The starting design is a 117-residue nanobody (VHH) directed at the DNA polymerase beta domain region of a protein from an unclassified Roseiflexus.

Target sequence: MTSVEIRINDVLGAEPGIAAVLLFGSAVRGRLRPDSDIDVATLFEHSAIPGIEERLALRQRLEEAVQRDVDLIVLNDAPTILAFQALRYGRLIACPRPRVYHEFVMRLVTEYADFKRIRKPIEDALIRRSMLQ

Starting binder sequence: EVQLVESGGGLVQPGGSLRLSCVGSGRDISYYAMGWYRQAPGQEPEFLARIASSGYTDYADSVKGRFTISRDLAKSTVYLQMDYLKPEDTAVYYCNAYNNVRNEEAWGQGTQVTVSS

The two are predicted to dock like this:
């Protein structure tokens, strides 16, 4: 685990109800640059979902810890397509509450399948890739 | 490993105020959720207040409006301001630090608070 990943996990481990942490976006797509923005996706227990002010403070704290810009996504209320992309292209770097995470993933896949007109070819591809990784 | 030392306990009259301090050393406390708990003899431990790495605070219903958690990161210190103290607030008060991703937890030695006329 890289020092950046360690520092992200240190900050998020001190947030109540943290269930999972993923990295995604350009940091995951292969060519990782030292000065690139970091996309961080987080999942919380339902009772501990941070409000707007806490999310702003948390993003700032993460940026201080890693010394670069951070995009923070709270999966609990992210748009379904964005959440699905985070799971598809992201890498899980911490999972303190695995049951919460697995239940979220199952619900997200169902929601995505239910709302898409061309969902079957896309759903099959995404589920197969998620299961293999 | 983070080490915690509480201070500021003592004897106070009902309706009075007291401020507890918890000094952390060994590690940067900004990477920990810092909290206060209390335990009276023969009772279960009770959560009181917590401050996350982000600065977000939580309180138990029993102390909302009377107790305030805060921190001064430059002094590596977490505070519990206790106002309108009652005899039922009598207990040993403990400072706690944890990080759930690292599975780390530390406790202070405790400081006695006695509320009596």

Residues are numbered sequentially along each chain, not by an antibody scheme. CDR1 and CDR3 of the binder lie against the target helix bearing Asp10, Val11, Gly13 and Ala14. CDR2 covers the following loop, at Glu15 and Pro16, and reaches a second helix bearing Glu54, Ala57 and Arg61. All structures and binding changes described here are computational predictions, not experimental observations.

The first step is S53A/N100T/V101H. Of the starting design and this variant, the starting design is predicted to bind far better. Binder Ser53 hydrogen bonds to target Arg61 and, backbone to backbone, to Ala14; binder Asn100 makes a backbone bond to Gly13, and Val101 fills a nearby patch. The variant has no reliable bound structure. Losing a hydroxyl or adding a polar ring might each hurt, but their effects cannot be separated.

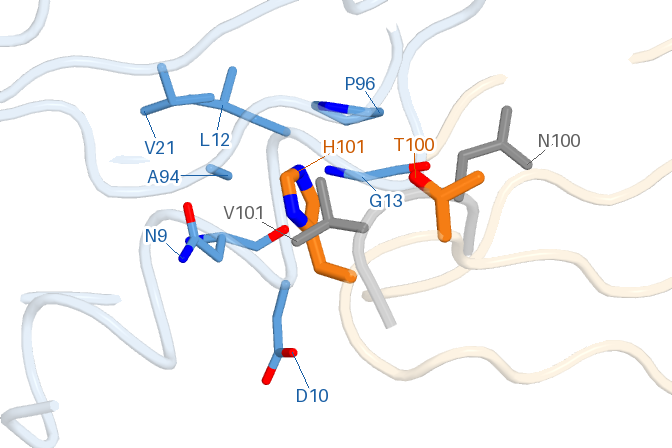
V101H and N100T near target Asn9, Gly13 and Pro96, overlaid on the earlier pose, with old side chains gray, new ones orange and target residues blue. Only one of the repeated predictions is pictured each time, with dashes for its possible hydrogen bonds; only those that persist from model to model count as bonds in the text.

If S30Y/A52Y/S54M is applied, predicted binding drops sharply. Binder Ser30 hydrogen bonds to target Arg61, Ser54 bonds to Glu15, and Ala52 only grazes the Ala14 to Pro16 stretch. Three bulky replacements may crowd this region and break those bonds, though the variant's position is too uncertain to tell.

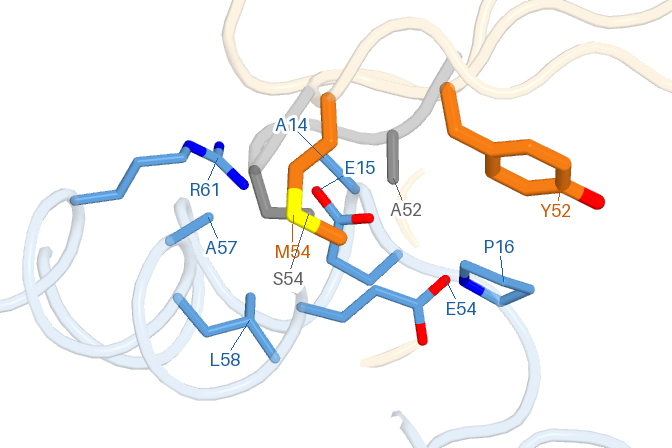
S54M and A52Y near target Glu15, Pro16, Ala57 and Leu58.

In the next step, Y31V comes out as a predicted loss for binding. The ring of binder Tyr31 rests against target Asp10 and Val11. Valine is hydrophobic but probably too short to cover the same surface, and the model cannot place the variant securely.

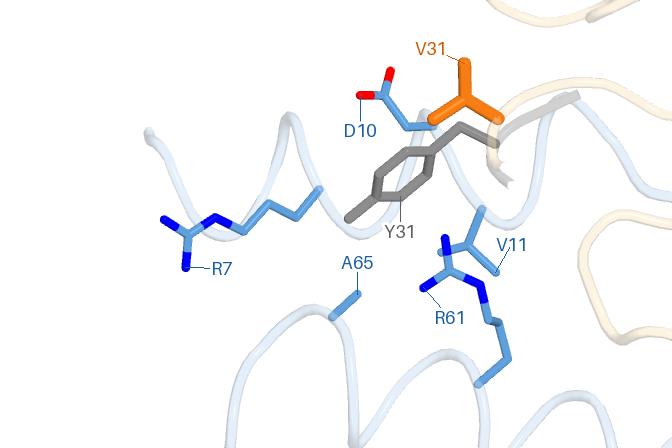
Y31V beside target Asp10 and Val11.

The calculations indicate that V101G strongly disfavors complex formation. Binder Val101 nestles among target Asn9, Gly13, Ala94 and Pro96. Glycine removes that nonpolar filling and may loosen CDR3, either of which could explain why no clear binding mode remains.

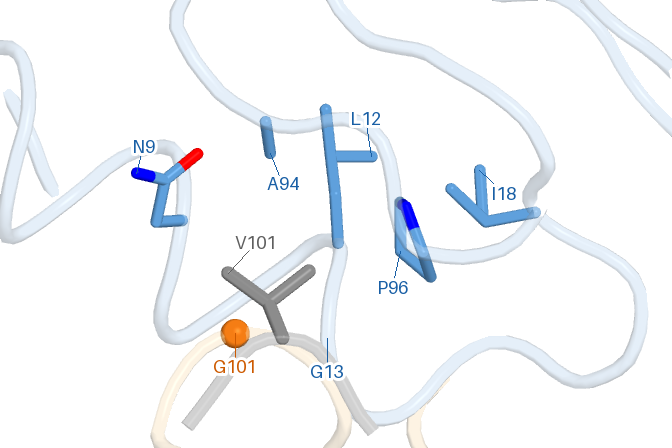
V101G among target Asn9, Gly13, Ala94 and Pro96.

The Y56N form is expected to grip the target much less tightly. Binder Tyr56 lies against target Glu54, whereas the asparagine variant has no dependable placement. A short, neutral amide probably offers too little reach and surface here.

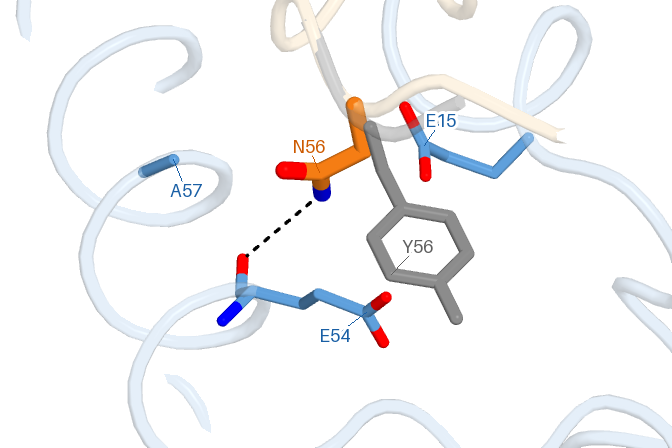
Y56N near target Glu54 and Ala57.

Between the best design so far, still the starting sequence, and the S53I variant, the predictions heavily favor the former. Isoleucine cannot replace the hydroxyl that binder Ser53 offers to target Arg61, and its branched bulk may obstruct the close backbone approach to Ala14. The resulting complex is poorly defined.

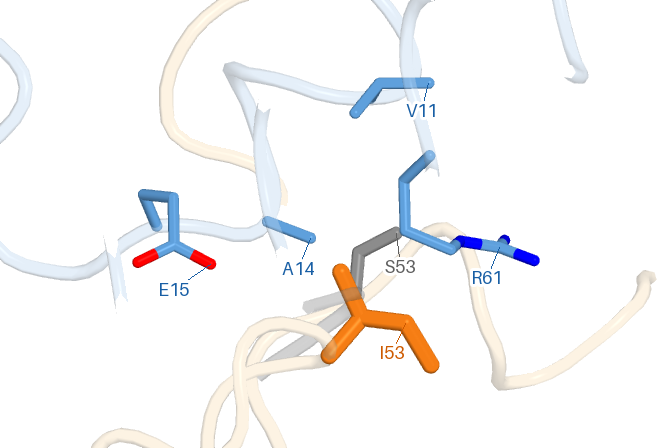
S53I near target Ala14, Glu15 and Arg61.

With Y31R, computed binding falls steeply. Arginine might seem a good partner for target Asp10, but no trustworthy complex emerges. Together with the valine result, this suggests that the surface at Asp10 and Val11 needs a broad ring more than a small hydrophobic group or a positive charge.

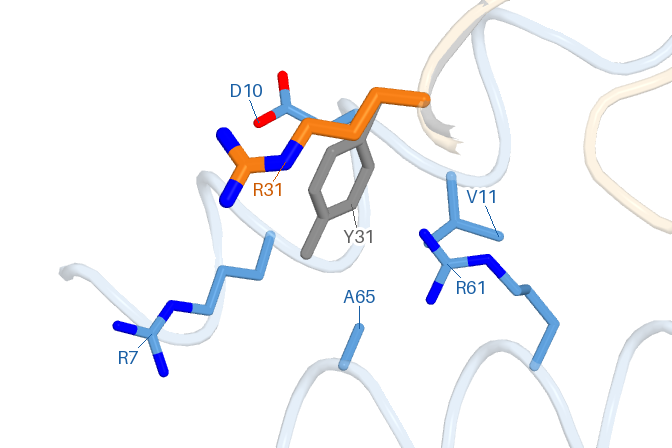
Y31R overlaid on the earlier pose, near target Arg7, Asp10 and Val11.

R102K amounts to a predicted loss for binding. Binder Arg102 forms a salt bridge with target Asp10. Lysine keeps the charge, yet the variant's docking becomes uncertain, so the longer reach and multiple hydrogen-bond donors of arginine probably matter.

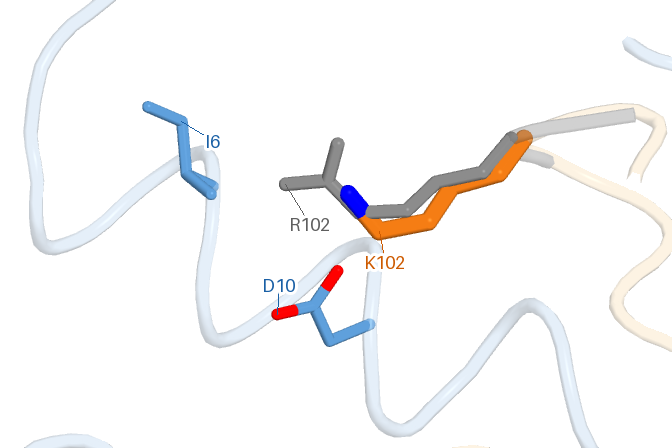
R102K near target Ile6 and Asp10.

According to the calculations, Y98K strongly favors complex formation. Binder Tyr98 only brushes target Ala14 and Pro16, and the lysine is equally marginal, at Gly13 and Ala14. These contacts do not explain the gain, although an effect on CDR3 shape or overall charge is possible. The variant becomes the best design so far.

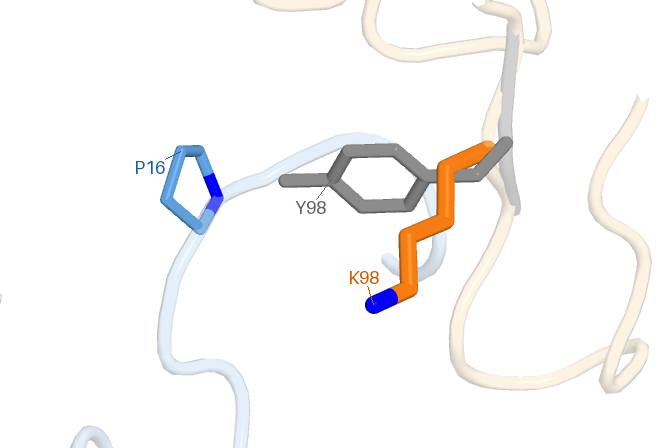
Y98K near target Pro16.

The A33L form of this design is predicted to grip the target more tightly. Binder Ala33 touches target Ala14 alone, while leucine keeps that contact and extends to Pro16. The longer side chain appears to bury more of this small nonpolar patch, and it is carried forward with Lys98.

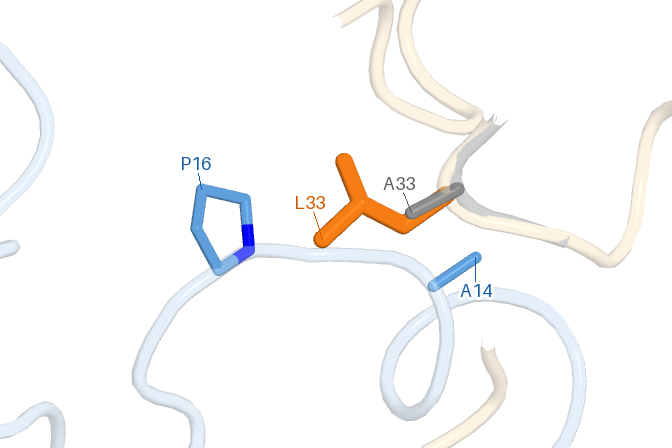
A33L beside target Ala14 and Pro16.

Set against the best design so far, the N99Y variant is a far weaker binder in the model. Binder Asn99 hydrogen bonds to the backbone of target Asp10 and rests against Gly13. Tyrosine keeps the Gly13 contact, adds Asn9 and bonds to Asp10, though no longer to its backbone.

The effects spread. Binder Arg27 gains a salt bridge to target Asp10, Asn100 a bond to the Glu15 backbone, and Val101 a contact with Leu12. However, binder Tyr31 leaves target Val11, Ser53 releases Arg61, and Arg102 loses Asp10. The ring seems to shift the interface, trading valuable contacts for lesser ones.

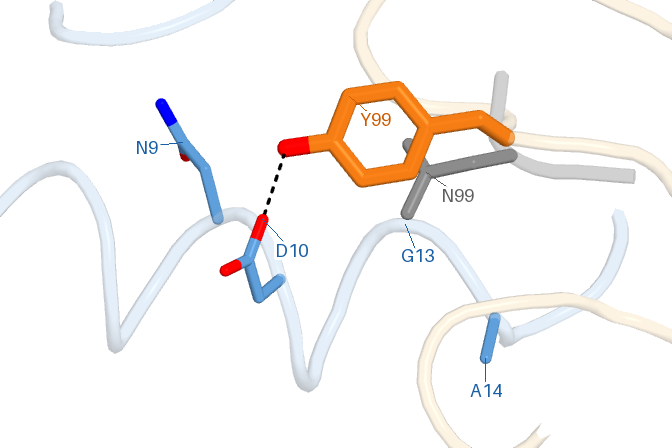
N99Y beside target Asn9, Asp10, Gly13 and Ala14.

Applying Y32R/L33I/S53P sends predicted binding far down and leaves the complex unresolved. Binder Tyr32 only skims target Ala14, but Leu33 covers Ala14 and Pro16, and Ser53 now bonds to Ala14, Glu15 and Arg61. Proline, lacking both a hydroxyl and a backbone NH, is a plausible culprit, although it is not tested alone.

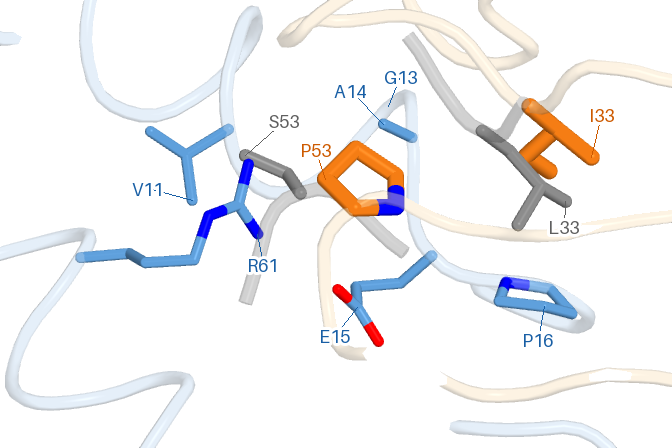
S53P and L33I near target Ala14, Glu15, Pro16 and Arg61.

Y32K/L33F/N99G registers as a large predicted loss, with no settled bound arrangement. Lysine replaces a ring at the binder's margin, phenylalanine may be too large for target Ala14 and Pro16, and glycine removes the amide facing Asp10. Any of the three could contribute.

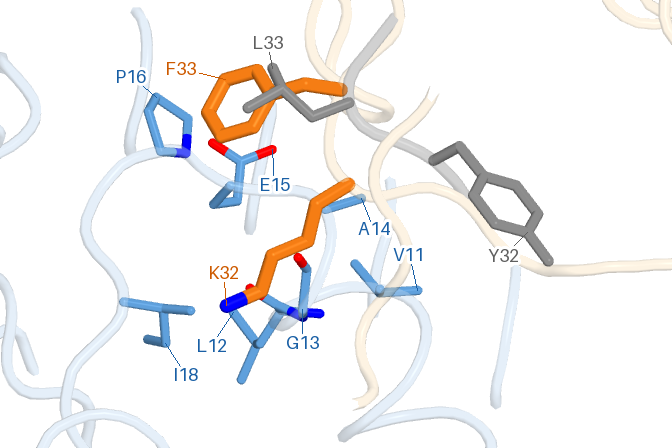
L33F and Y32K overlaid on the earlier pose, near target Ala14 and Pro16.

The calculations find M34I essentially neutral toward complex formation. Neither side chain keeps contact with the target, as expected for a position that usually faces the nanobody core. The best design so far retains Met34.

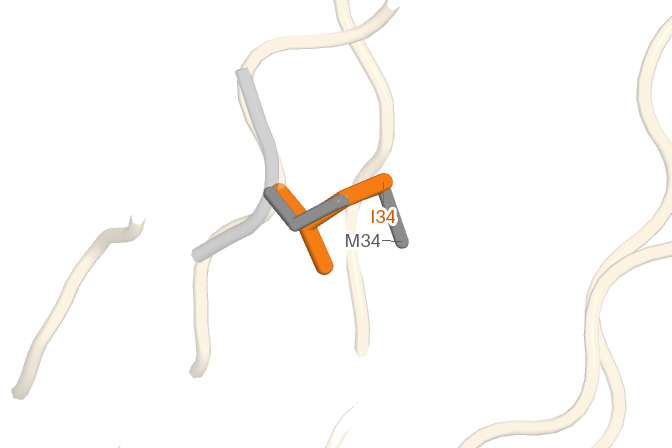
M34I, with no target residue close enough to be drawn.

The A52R/Y56R/N100Q form is expected to grip the target more tightly. Binder Ala52 merely rests against target Glu15, whereas Arg52 forms a salt bridge with it and touches Pro16 and Glu54. Arg56 keeps the tyrosine's contact with Glu54, adds Ala57, and forms salt bridges with Glu53 and Glu54. Gln100 preserves the backbone bond to Gly13 and adds a hydrogen bond to target Arg97.

CDR2 also readjusts: binder Ser53 loses its backbone bonds to target Ala14 and Glu15 but gains one to Arg61, and Ser54 loses its backbone bond to Glu15. Pairing two arginines with three glutamates is a reasonable explanation for the net gain, but no single change is isolated. All three are kept.

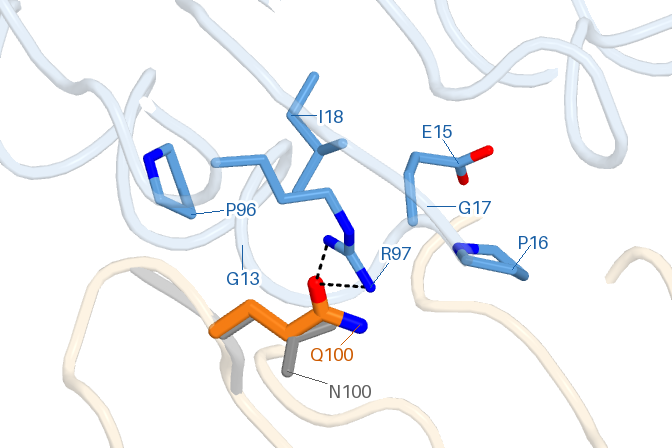
N100Q near target Gly13, Pro96 and Arg97.

The best design overall is therefore A33L/A52R/Y56R/Y98K/N100Q. It has a confidently modelled interface and is predicted to bind far better than the starting design.

Final binder sequence: EVQLVESGGGLVQPGGSLRLSCVGSGRDISYYLMGWYRQAPGQEPEFLARIRSSGRTDYADSVKGRFTISRDLAKSTVYLQMDYLKPEDTAVYYCNAKNQVRNEEAWGQGTQVTVSS

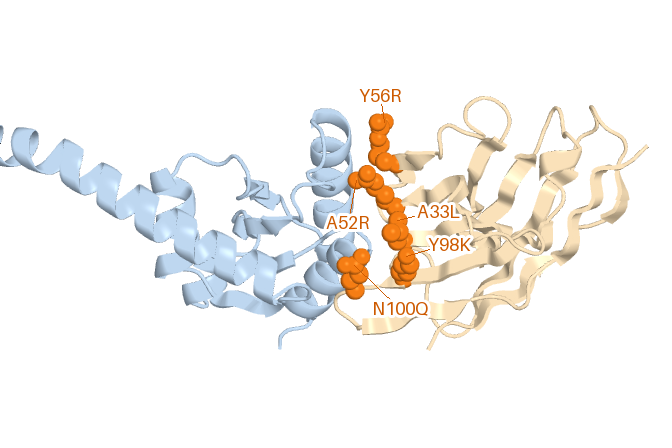
The whole final complex, with the target pale blue, the binder pale orange and the changed side chains as orange spheres.

For this target, the predictions favor close nonpolar packing flanked by well-placed positive charges. Along the first helix and its loop, the binder needs an aromatic ring at 31 over target Asp10 and Val11, leucine at 33 over Ala14 and Pro16, and valine at 101 against Gly13 and Ala94. Small polar residues suit the close approaches, with binder Ser53 at target Arg61 and Asn99 at the Asp10 backbone. Arginine is preferred to lysine at 102, opposite Asp10. Arginines at 52 and 56, facing target Glu15, Glu53 and Glu54, are favored as a set with Gln100. Lys98 is strongly favored despite making little contact.

The predictions argue against shrinking binder residues 31 or 101, placing a short neutral residue at 56, or adding bulk at 53 or 99. They also warn against adding charge simply because an acidic residue is near: at 31, the ring does far better than arginine.